The target is 3-methyl-2-oxobutanoate hydroxymethyltransferase from Siphonobacter: MKKIVLTSVLGLSIFSVQAQQTEESAIRAVVDRLFEGMAKKDTNLVRSVFHPSARLQSAFVNRQGQPLLLSQSIDAFVKAIGSIPSDTNIEERLTSCEIRVDDRLATAWAFYEFYANKESSHKGVDAFQFYKTDQGWKIIQLSDTRRK

The starting binder is a nanobody of 126 residues: QVQLVESGGGLVQAGGSLRLSCAASGLTFGNYVFAWFRRAPGKEREFVAAISWSDGDTWYADSVKGRFTISRDHAKNTVSLQMNSLRPEDTAVYYCAAIYLFFGTDDTDPSGWYSWGQGTRVTVSA

The site combines a helical stretch of the target, bearing Phe77, Ala80 and Ile81, with strands that present Leu70, Gln72 and Arg146. The nanobody meets it mainly through CDR3, its third complementarity-determining region, with further contacts from CDR1, CDR2 and the amino terminus. Residues are numbered sequentially along each chain, not by an antibody scheme. All structures and binding outcomes here are computed rather than measured.

In the Gly112→His variant, altered in CDR3, the bond with the target is predicted to be about as strong as in the starting design. Glycine only grazes target Ser121, whereas histidine forms a hydrogen bond to the backbone of Ser120. That bond may do little more than replace one with water. Glycine is retained.

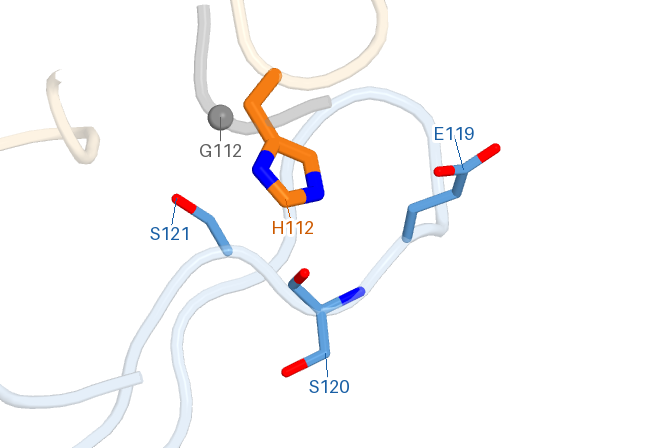
Gly112→His is shown near target Ser120 and Ser121, with the old residue in gray, the new in orange and the target residues in blue. Each close-up shows one of several predicted models, with close polar atoms joined by dashes; only those that persist from model to model count as bonds in the text.

Introducing Tyr114→Phe in CDR3 is expected to raise binding to the target. Tyrosine rests against target Ile84 and Thr88, and its backbone hydrogen-bonds to Thr88. Phenylalanine gives up that bond but extends the packing to Ile90, Ala116 and the target's own Phe114, while binder Phe103 loses touch with target Met38. Removing the hydroxyl probably lets the ring settle among these largely nonpolar neighbors. This becomes the best design so far.

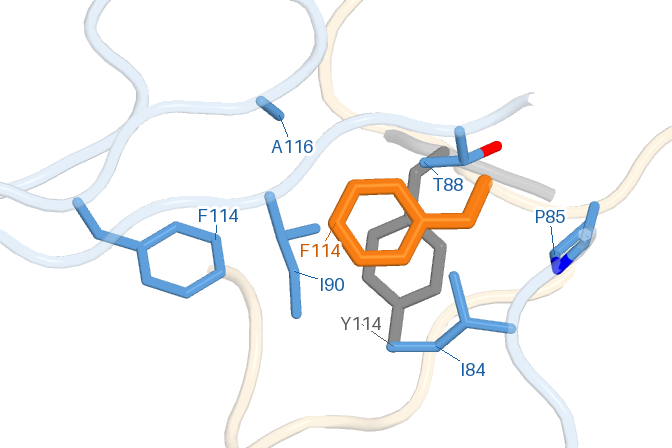
Tyr114→Phe is shown with target Ile84, Thr88, Ile90, Phe114 and Ala116.

On this prediction, Tyr100→Val in CDR3 would make binding far weaker. Tyrosine hydrogen-bonds to target Gln72 and lays its ring against Gln72, Phe77 and Ala80. Valine has neither the hydroxyl nor the reach, a plausible cause, although the variant cannot be placed reliably on the target.

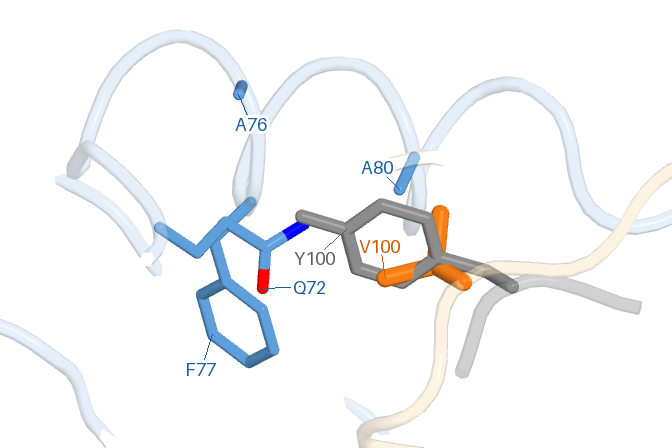
Tyr100→Val is shown with target Gln72, Phe77 and Ala80.

In the Tyr100→Asp variant, the modelled association is weaker than in the best design so far. Aspartate makes only glancing contact with target Gln72 and Ala80, and its short, charged side chain seems a poor substitute for a ring beside Phe77. Binder Asn31 and Phe102 gain contact with target Leu70, but Asn31 loses its hydrogen bond to the backbone of target Ser71. Tyrosine stays.

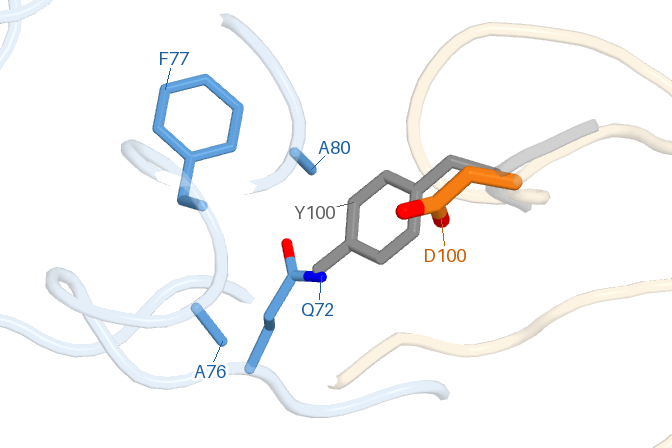
Tyr100→Asp is shown with target Gln72, Phe77 and Ala80.

Introducing Asp109→Arg in CDR3 is predicted to raise binding greatly. In the best design so far, aspartate merely brushes target Lys148. Arginine instead forms a salt bridge with target Glu119 and a hydrogen bond to the Ser120 backbone, partners that suit its length and positive charge. Elsewhere, binder Asp106 gains a salt bridge with target Arg63, and the backbone of binder Ser111 bonds to target Asn117, although binder Asn31 loses its bond to target Ser71. The benefit may therefore be spread along the loop. Arg109 is carried forward with Phe114.

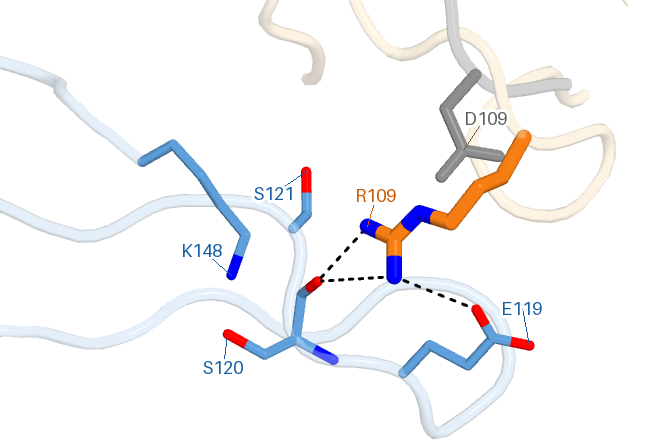
Asp109→Arg is shown with target Glu119, Ser120 and Lys148.

By the same computation, Phe103→Thr in CDR3 would make binding much weaker. Phenylalanine lies in a hydrophobic cluster of target Ala80, Ile81, Ile84 and Phe114. A small, polar threonine would presumably leave that space unfilled, but the variant yields no dependable model of the complex to confirm this.

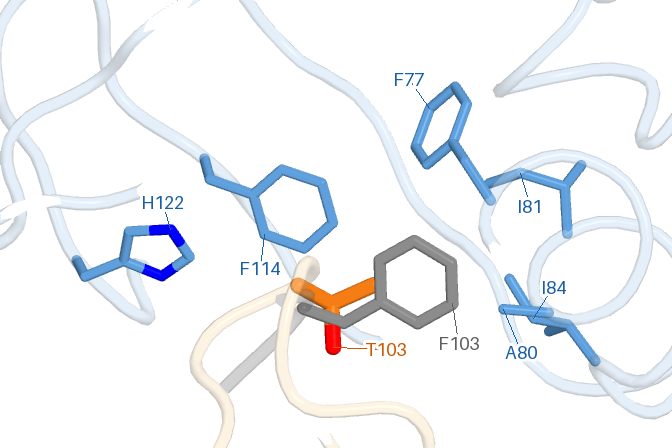
Phe103→Thr is shown with target Ala80, Ile81, Ile84 and Phe114.

In a variant that repeats Tyr100→Asp, now with Arg109 present, predicted binding is weaker than in the best design so far. The hydrogen bond to target Gln72 and the contact with Phe77 again disappear. A new contact between binder Gln1 and target Ser83 evidently does not compensate.

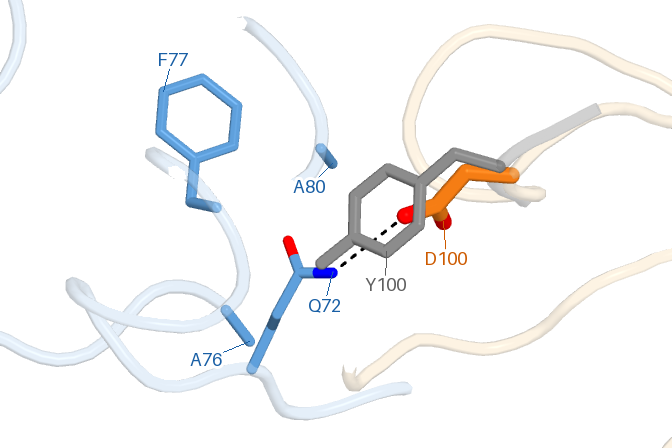
Tyr100→Asp is shown with target Gln72, Ala76, Phe77 and Ala80.

Introducing Phe114→His into the binder is expected to lower binding sharply. Phenylalanine touches target Ile84, Thr88, Ile90 and Ala116, of which histidine keeps only Thr88. Hydrogen bonds appear elsewhere, linking binder Asn31 to target Ser71 and the binder's Phe102 backbone to target Arg146, without rescuing the variant. Histidine is aromatic, but probably too polar for this patch.

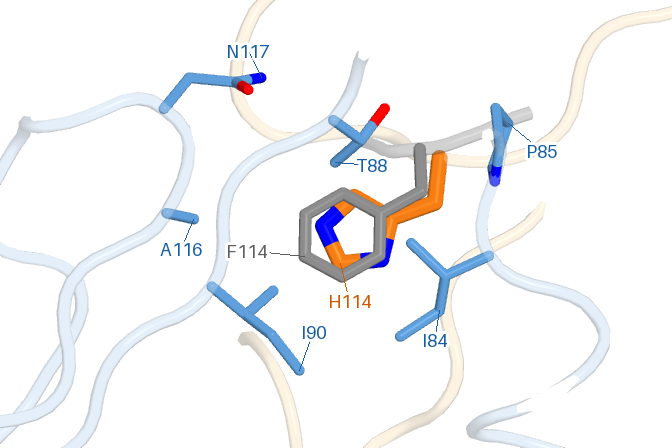
Phe114→His is shown with target Ile84, Thr88, Ile90 and Ala116.

On this prediction, Thr105→Val in CDR3 would make little difference to binding. Threonine lies against target Arg146, and the similarly shaped valine keeps that contact while adding His122. The hydroxyl appears dispensable, yet the added contact brings no clear advantage. Threonine is retained.

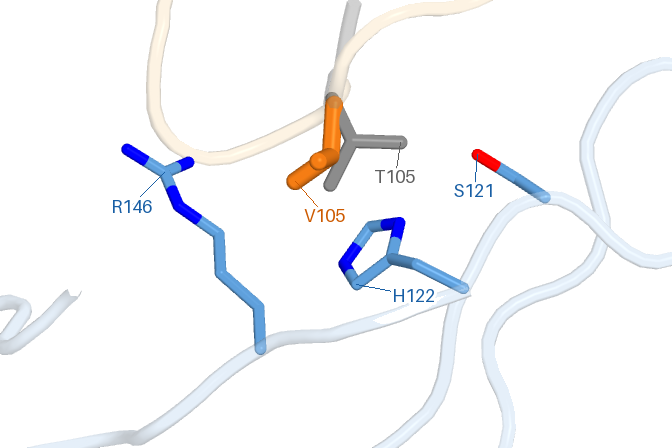
Thr105→Val is shown with target His122 and Arg146.

In the Phe102→Tyr variant, also in CDR3, computed binding is about as strong as in the best design so far. Both rings lean on target Gln72. Tyrosine also reaches target Phe77, and its backbone hydrogen-bonds to Arg146. The site seems to have room for the hydroxyl, though the contacts do not explain why no gain follows. Phenylalanine stays.

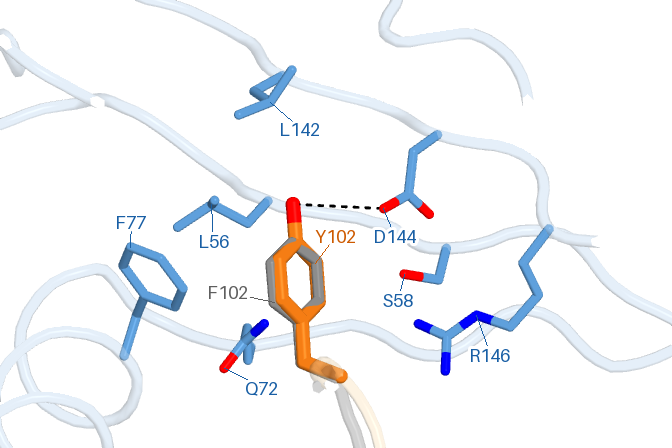
Phe102→Tyr is shown with target Gln72, Phe77 and Arg146.

Introducing Asp106→Pro in CDR3 is predicted to lower binding severely. Aspartate sits against target Arg63 and forms a salt bridge with it, whereas proline finds no lasting partner on the target. Loss of the charge pair is a likely cause, and proline's constrained backbone may also distort the loop.

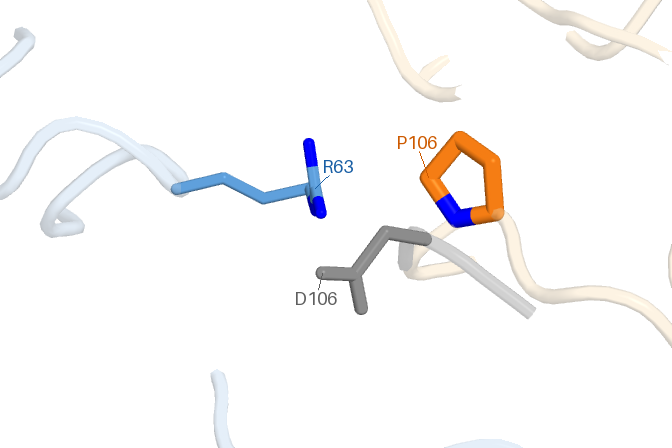
Asp106→Pro is shown with target Arg63.

As modelled, Phe102→Asn would make binding weaker. Asparagine exchanges the ring's packing against target Gln72 for a hydrogen bond to the same residue. Since tyrosine is tolerated here, a broad aromatic surface seems to be worth more than this polar link.

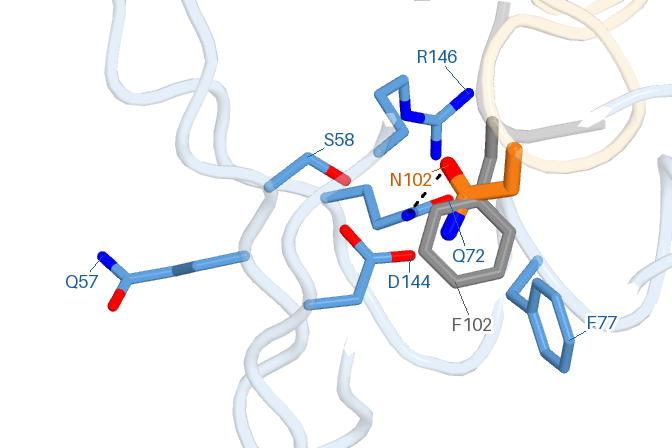
Phe102→Asn is shown with target Ser58, Gln72 and Phe77.

In a variant that repeats Tyr100→Val with Arg109 present, the predicted association is far weaker than in the best design so far. This time the contacts can be read, and valine scarcely reaches target Ala80, leaving Gln72 and Phe77 untouched. Binder Phe103 also loses contact with target Phe114, although the backbone of binder Phe102 gains a bond to target Arg146. Both replacements for Tyr100 point to a need for its large ring, and perhaps its hydroxyl.

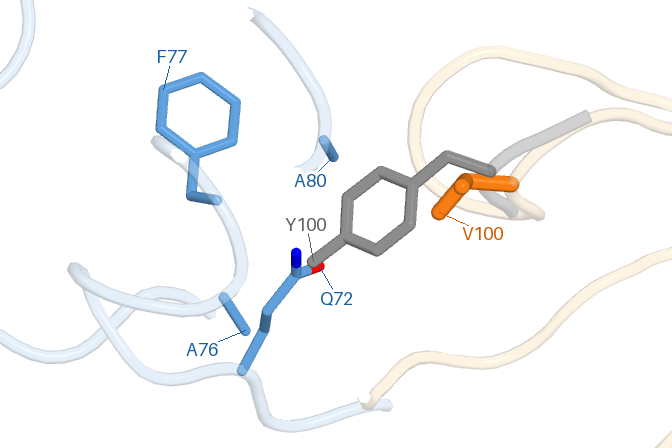
Tyr100→Val is shown with target Gln72, Ala76, Phe77 and Ala80.

Introducing Phe114→Val into the binder is expected to lower binding greatly. Valine touches target Thr88 and bonds to it through the backbone, but the ring's contacts with Ile84, Ile90 and Ala116 are gone. So is the bond from binder Ser111 to target Asn117. Taken with tyrosine and histidine, this suggests that the position needs both size and nonpolar character.

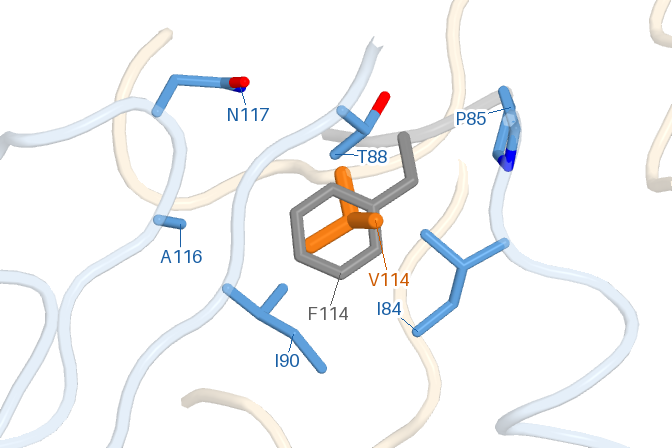
Phe114→Val is shown with target Ile84, Thr88, Ile90 and Ala116.

On this prediction, Arg109→Gly would make binding far weaker. Glycine holds no stable contact in place of the salt bridge to target Glu119 and the hydrogen bond to Ser120. Binder Ser111 also loses its bonds to target Asn117 and Glu119, and binder Tyr100 parts from target Phe77. New contacts from the nanobody's amino terminus to target Ser83, Pro85 and Ser86 do not make up the loss. Arginine thus appears to contribute through its own interactions, beyond simply displacing aspartate.

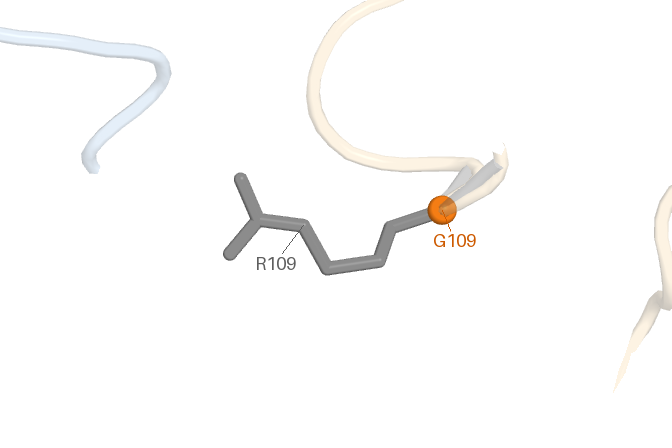
Arg109→Gly is shown with the old binder laid onto the new pose and no target residue near enough to be drawn.

In the Thr58→Leu variant, altered in CDR2, the bond with the target is predicted to be stronger than in the best design so far. Threonine skims target Arg63 and Gln64, and the larger, nonpolar leucine skims only Arg63. These contacts do not explain the gain. The substitution is kept.

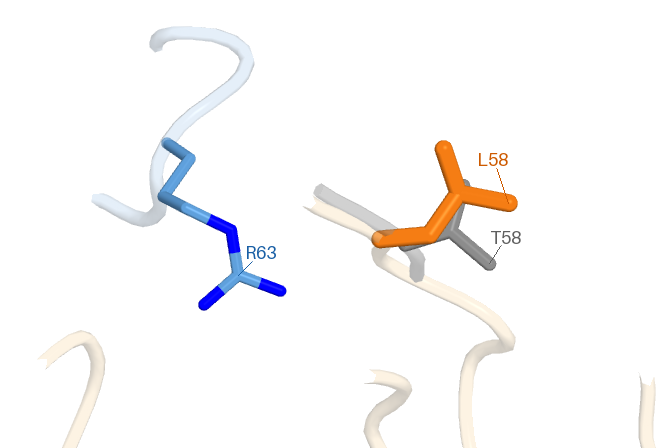
Thr58→Leu is shown with target Arg63.

The best design overall combines Thr58→Leu, Asp109→Arg and Tyr114→Phe. Its interface is modelled with confidence, and it is predicted to bind far more strongly than the starting nanobody.

Its sequence is: QVQLVESGGGLVQAGGSLRLSCAASGLTFGNYVFAWFRRAPGKEREFVAAISWSDGDLWYADSVKGRFTISRDHAKNTVSLQMNSLRPEDTAVYYCAAIYLFFGTDDTRPSGWFSWGQGTRVTVSA

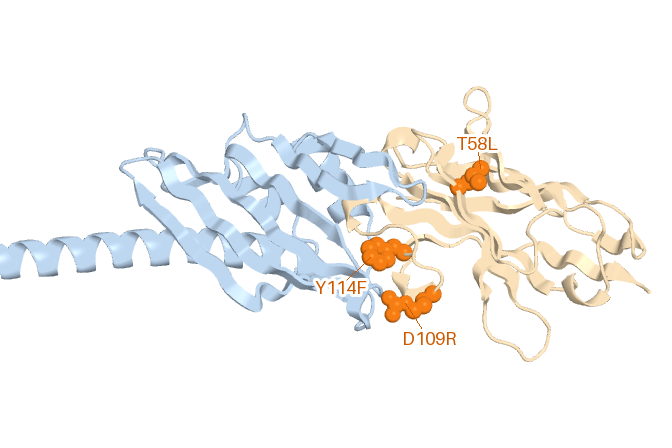
The whole final complex is shown with the target in pale blue, the binder in pale orange and the side chains that differ from the start as orange spheres.

Against this target, the predictions favor a CDR3 that combines aromatic packing with complementary charges. The binder's Tyr100 serves target Gln72, Phe77 and Ala80, its Phe103 meets the hydrophobic cluster around Ile81, and its Phe114 supplies a large nonpolar ring to Ile84, Ile90 and Ala116. Binder position 102 accepts either phenylalanine or tyrosine. The favored charges are a long, positive side chain at 109, facing target Glu119, and a negative one at 106, facing target Arg63. Leucine is preferred to threonine at binder position 58 for no evident structural reason, while positions 105 and 112 tolerate the substitutions tried. The predictions weigh against exchanging the aromatic residues for smaller ones, whether polar or nonpolar, and against removing either salt bridge.